# Substitutions in a nanobody designed against RNA polymerase III subunit C25

The target was subunit C25 of RNA polymerase III from green algae (Chlorophyta), possibly a single domain of it. The site was a largely hydrophobic surface of strands and loops, edged by charged residues and a helix. The binder was a 112-residue nanobody.

Target: MFILACLEDKIRVVPSDLDSKSITAVTSVIEQTYIDKVVADLGLVMSLYDVQQIEGGFIYPSEGSAHFQTKFRLVVFRPFVGEVIVGKLTKSSKEGLHVSVGFFDDIFIPEYSLQEPSFFNEAEQLWFWKFDGNEMYMDLDEPIRFRVKDLKFKPTPLPAALKDAAAEDSLPGTAANPFAPMEVIGEINEDGLGLLNWWQEGGDAMED

Starting nanobody: EVQLVESGGGLVQAGGSLRLSCVASGITLSDDAMAWYRQPPGNERDWVATIFLEFPKYADSVKGRFTVSRDNAKNTLYLQMNSLEPEDTATYYCWDFDSIIWGQGTLVTVSS

Backbone model:
């Protein structure tokens, strides 16, 4: 669920920040660039773990900015396929269930990944699983255990400000956006998955 | 047997402080991602904070007032709660993402 990722990047430090120590200035720029962002094909950046290497500090005469080649490690939220996670069931619709883990909300369980047989109650706007003569409702705000089925990253266009910076000698594709939203696709269609209260001792869907 | 046991809850005046503890047994917490959740009376369980290694994240409602930390030598997760408000009244639970278990909870009541 959480990993350390090693990245290399060229970090630009603006003139107003050059009066600090190089490690402090570079660390601040890395944090501003990555924290709380989803890096495409990687995941949600939670924190900077460390800066392993800093090289350069070359000042460009026309800008007065310093440029550093860096290696650093990020703490990243990246679920793996097959991982079992518990979240809070936040929304329900005919299409499926929405789940949150607090710091990340883009978790979806499609209706075809629910227990069989499951049905959608139009009046209550809730799903329920029929098990052993009981209607096991998927109540909102309950803890839900799901298995990760897939991760999806949606490419997004590069912001106009970054396009302008890249445009002087740009080639097709040189303005690729390194950040993209992540969606986690889950499933609950196995024994022990779904609402936690289904499987506790004295629950309706008892497990031993 | 794997268990999480929360403690340190109680009654405190608004503006006061409490420190919650979550002691683990049957597992070692060294690198586990862990969290604090809370359930206000008659309401849903809400996320408060997560910690992975030594790096915390906080819900906006508690940022700057609460601090999550761990002591791996004592196998214990902590939540330092400062500047408490009546809306912080809840049962507080610790959660371990690797073992997928809850503690029993500890009640915090903040009086105005």

None of these nanobodies was made or assayed; all structures and outcomes were computed. Numbering runs sequentially along each chain, without an antibody scheme.

In the starting model, the binder's CDR2 lay against target F2, Y49 and V75, while its CDR3 reached target M1, V84 and V86. Each candidate was built from the best design so far, the incumbent, and compared with it.

## S99E

The S99E variant was predicted to associate far more readily than the starting design, and became the incumbent. In CDR3, serine had made no steady contact, whereas the longer, negatively charged glutamate formed a salt bridge with target R145.

The pose also shifted. Binder R45 gained backbone hydrogen bonds to target K88 and D141, and binder W95 reached target G87. Binder D46 lost its salt bridge to K88, and binder L53 left target L4 and Y49. The benefit may therefore have reflected both the charge pair and the reseating.

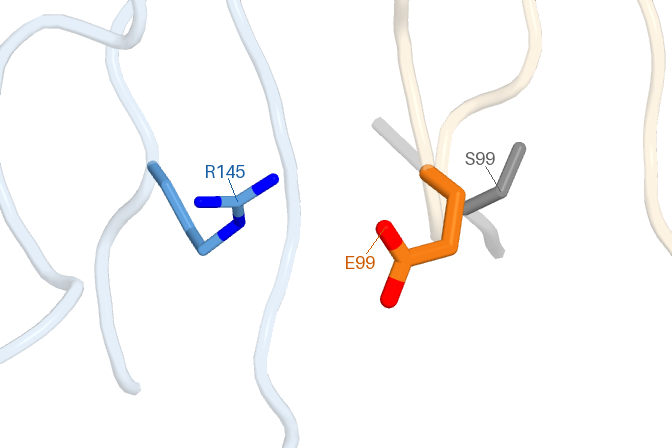
S99E beside target R145, with the old binder laid onto the new pose (old side chain gray, new orange, target residues blue). Throughout, dashed lines are the polar contacts of just the one model drawn; only those that persist from model to model count as bonds in the text.

## F97Y and I100L

This CDR3 pair was dropped, with binding predicted to worsen. Tyrosine donated a hydrogen bond to the backbone of target V101, but lacked the phenylalanine's backbone pairing with target V86. Isoleucine had rested against target V86, P143 and L196, while leucine kept only V86. Lost packing may have outweighed the new bond, though this candidate could not separate the substitutions.

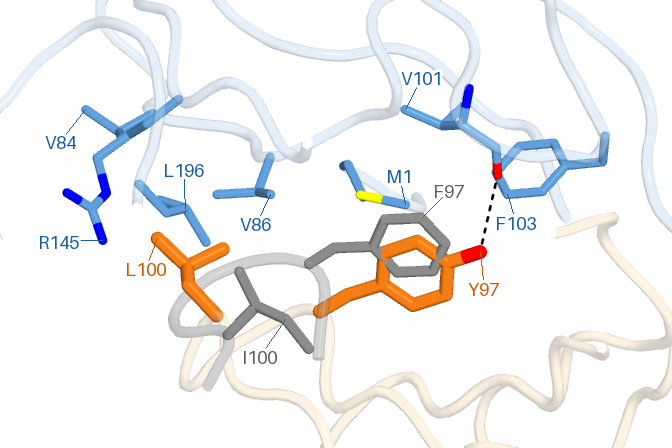
F97Y and I100L among target M1, V86, V101, F103 and L196.

## D98W

With D98W, the complex seemed far more loosely bound in the prediction, and the incumbent stayed. The CDR3 aspartate had sat near the like charge of target E83, so removing it might have relieved repulsion. Yet the variant could not be placed reliably on the target, leaving no contacts to explain the loss.

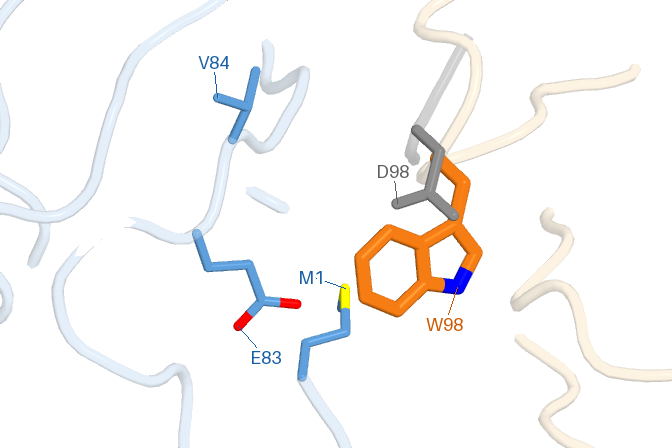
D98W laid onto the earlier pose, near target M1, E83 and V84.

## F52N

Had F52N been adopted, the expected hold on the target would have been much weaker. The CDR2 phenylalanine had nestled against target F2 and V75, and with asparagine no dependable binding mode emerged. A small polar amide was probably a poor cover for that hydrophobic patch.

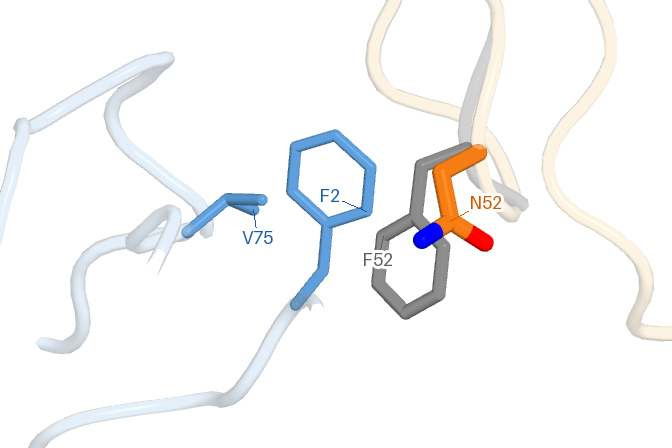
F52N laid onto the earlier pose, beside target F2 and V75.

## L29I and I100F

For this binder, L29I with I100F severely hindered predicted binding, and both were discarded. L29, in CDR1, had no stable target contact, while I100 had fitted against target V86, P143 and L196. The variant's position was uncertain. A rigid ring may have crowded position 100, but an effect of L29I on CDR1 could not be excluded.

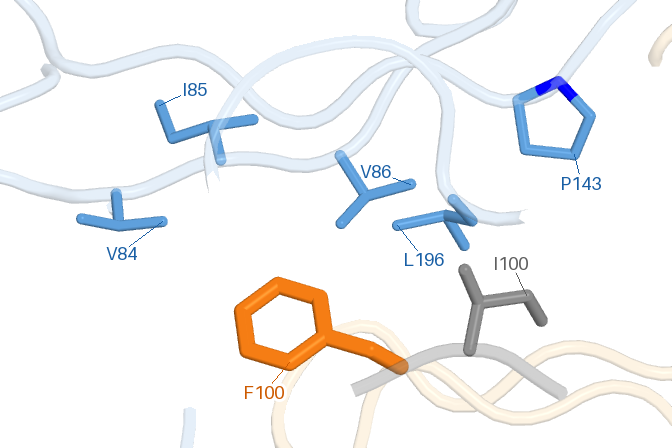
I100F among target V84, I85, V86, P143 and L196.

## F52S and F97W

The variant carrying F52S and F97W was predicted to associate far less readily than the incumbent, and was rejected. No trustworthy pose was found. Serine removed the ring that had covered target F2 and V75, echoing F52N, while tryptophan added bulk beside target M1 and V101. The first change might have sufficed, so this said little about tryptophan at 97.

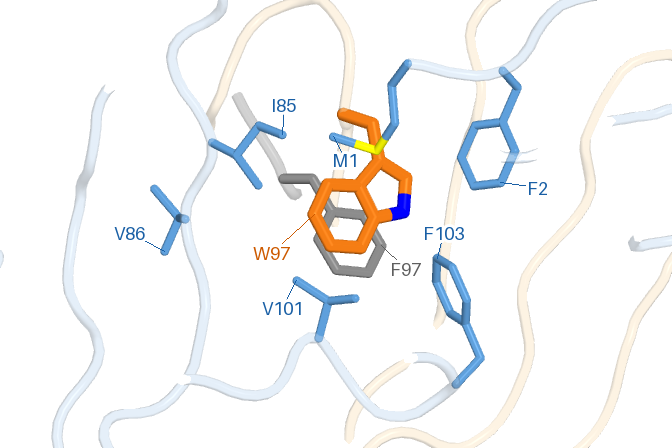
F97W among target M1, F2, V86, V101 and F103.

## T50M and I100W

This pair was also dropped, as modelled binding was far worse. In CDR2, T50 had touched target F103, while I100 lay on target V86, P143 and L196. Both replacements were larger, and the variant had no convincing placement. Crowding was plausible at either position.

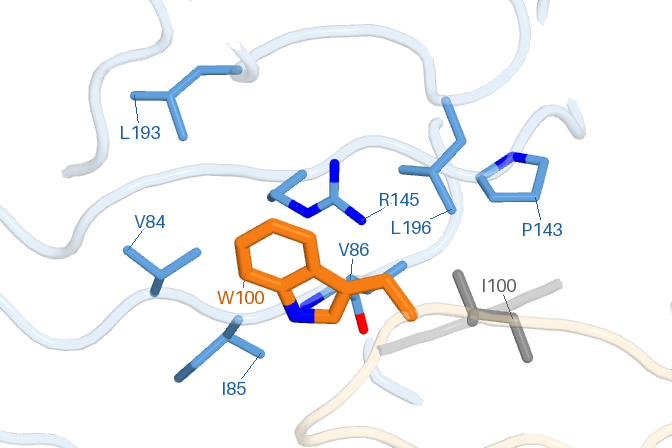
I100W laid onto the earlier pose, near target V86, P143, R145 and L196.

## F52W and I101P

With F52W and I101P, the modelled complex seemed more tightly bound, and this candidate became the incumbent. Tryptophan kept target F2 and V75 and extended its broader ring to target I3. In CDR3, isoleucine had only grazed target Q200, whereas proline settled against both L196 and Q200.

Binder K57 and W102 gained hydrogen bonds to the backbones of target M46 and D141, respectively, while binder I100 released target V86 and L196. Either substitution could have driven the gain.

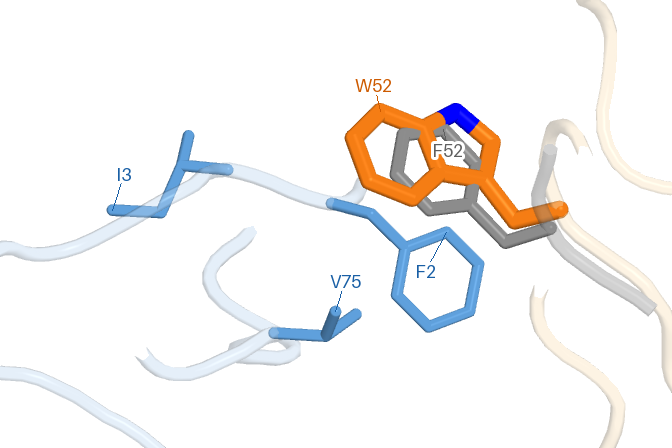
F52W beside target F2, I3 and V75.

## W95R and D98W

Had W95R and D98W been kept, the predicted grip on the target would have weakened. Binder W95 had spread across target V86, G87, K88 and P143, but arginine merely brushed V86, P143 and L196. At 98, tryptophan replaced marginal contacts with packing on target V84 and a backbone hydrogen bond to R145. Elsewhere, binder Y37 lost its bond to the backbone of target G102.

Trading a broad ring for a flexible positive charge near K88 was plausibly costly, though D98W had already fared badly alone.

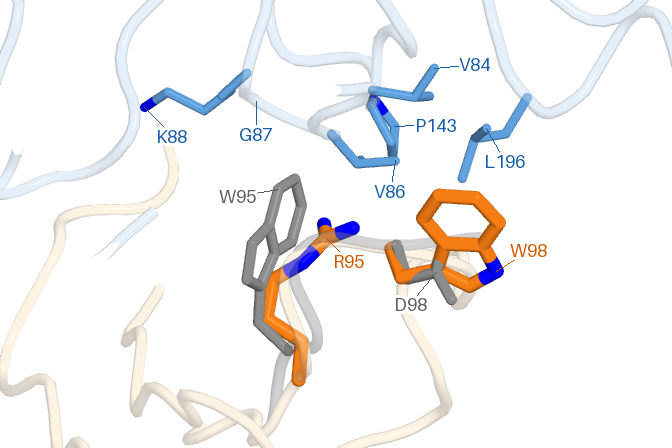
W95R and D98W near target V84, V86, G87, K88 and P143.

## F97Y

For this binder, F97Y helped predicted binding and was carried forward. The ring still lay against target M1 and V101, and the backbone pairing with target V86 survived. The added hydroxyl bonded to the V101 backbone, apparently supplying a polar anchor without sacrificing packing.

This cast suspicion on I100L in the earlier pair, although the surrounding sequence had since changed.

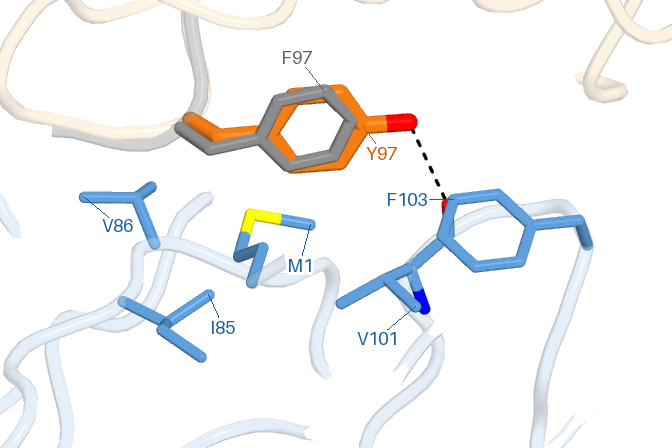
F97Y among target M1, I85, V86, V101 and F103.

## Y97F and P101N

The variant with Y97F and P101N was predicted to associate less readily, so the incumbent remained. Phenylalanine kept the packing but surrendered the hydroxyl's bond to target V101. Asparagine replaced what were now faint proline contacts with packing on target P143 and a hydrogen bond to Q200. Those additions evidently did not make up for reversing a favorable substitution.

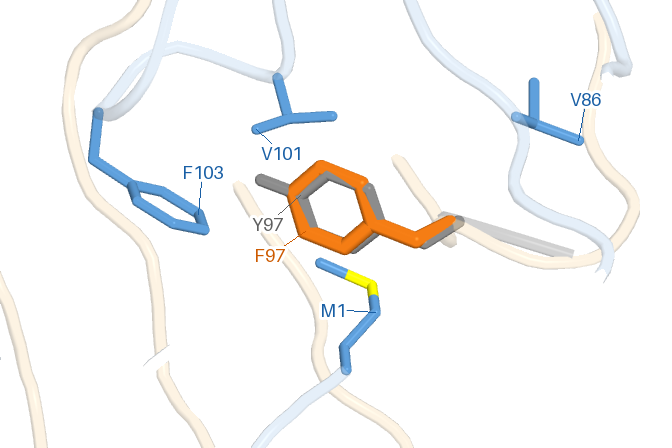
Y97F beside target M1, V86, V101 and F103.

## W52F

The W52F variant was set aside, with binding computed to be worse. Both rings touched target F2 and V75, and phenylalanine even added M46, so the contacts alone did not explain the decline. Tryptophan may simply have buried more hydrophobic surface. This reversal supported a real contribution from F52W in the earlier pair.

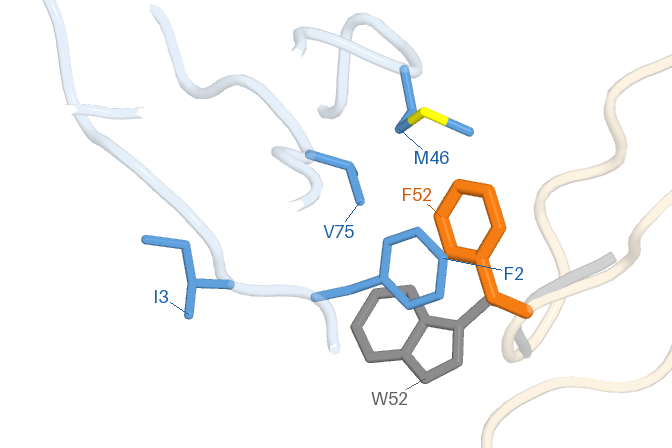
W52F among target F2, I3, M46 and V75.

## P101S

With P101S, the predicted complex seemed about as tightly bound, and proline was retained. Both residues only skimmed target L196 and Q200, and binder T50 picked up target F2 without evident benefit. Proline's rigid ring appeared dispensable at this edge of the interface.

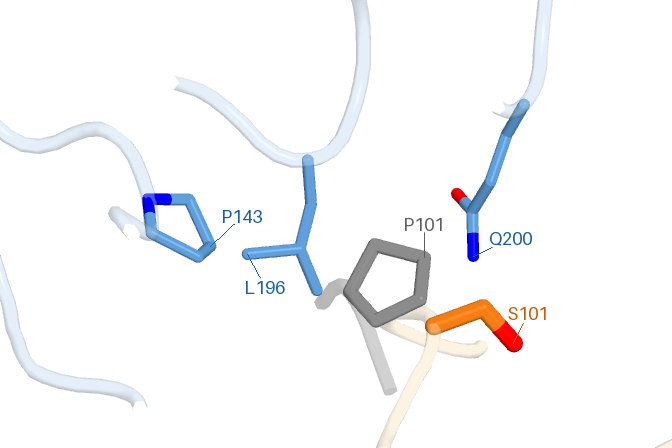
P101S near target P143, L196 and Q200.

## A33F and Y97F

Had A33F and Y97F been adopted, the expected hold would have been far weaker. The CDR1 alanine had sat directly against target F2, and the tyrosine had bonded to the backbone of target V101. The variant yielded no reliable pose. Because earlier designs had docked with F97, crowding by the new ring at 33 was the likelier cause.

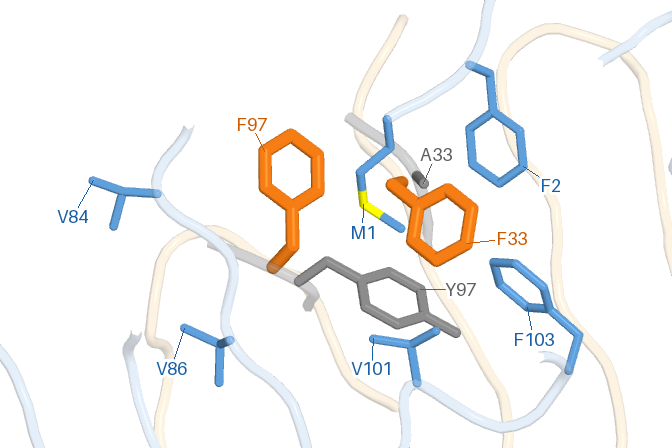
Y97F and A33F laid onto the earlier pose, near target M1, F2, V86 and V101.

## T50A

For this binder, T50A was roughly neutral in predicted binding and was not adopted. Alanine touched target F103 as threonine had, and binder Y97 also reached that ring. The threonine hydroxyl seemed to contribute little.

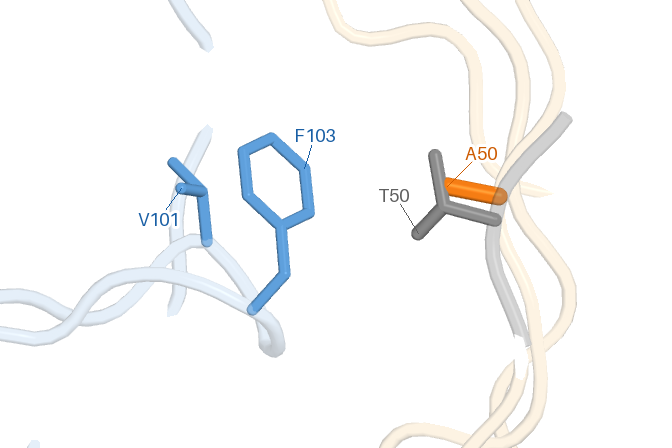
T50A beside target V101 and F103.

## The final design

The overall best carried F52W, F97Y, S99E and I101P. Its interface was modelled confidently, and it was predicted to bind far better than the start.

Final nanobody: EVQLVESGGGLVQAGGSLRLSCVASGITLSDDAMAWYRQPPGNERDWVATIWLEFPKYADSVKGRFTVSRDNAKNTLYLQMNSLEPEDTATYYCWDYDEIPWGQGTLVTVSS

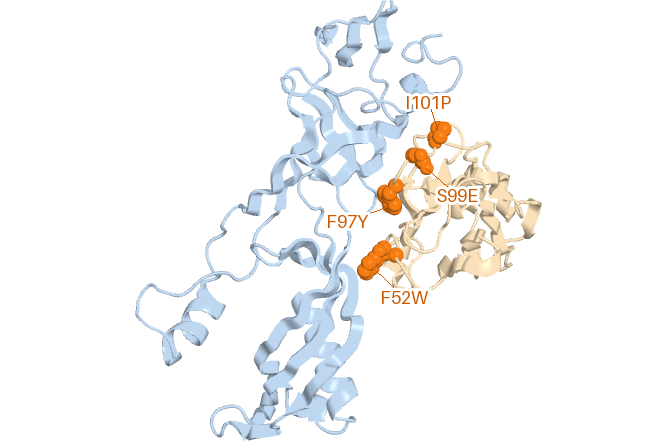
The final complex, with the target pale blue, the binder pale orange and the substituted side chains as orange spheres.

## What this target wants

The predictions favored aromatic cover on the target's hydrophobic strands. Binder position 52 did best with tryptophan over target F2 and V75. Position 97 preferred tyrosine, combining packing on target M1 and V101 with a hydrogen bond to the V101 backbone. W95 remained over target V86 through K88 and P143, though it was never replaced alone.

Glutamate at binder position 99 was favored over serine, but its salt bridge to target R145 was not among the final model's steady contacts. Untested support came from binder W47 on target F103, F55 on target Y49 and V75, and the charge pairs of K57 with target D36 and R45 with target D141.

Small side chains sufficed at binder positions 33, 50 and 101. The predictions argued against small polar residues at 52 and tryptophan at 98. With less certainty, since these changes came in pairs, they also disfavored bulk at 33 or 50, arginine at 95, and replacing I100 with leucine or an aromatic residue.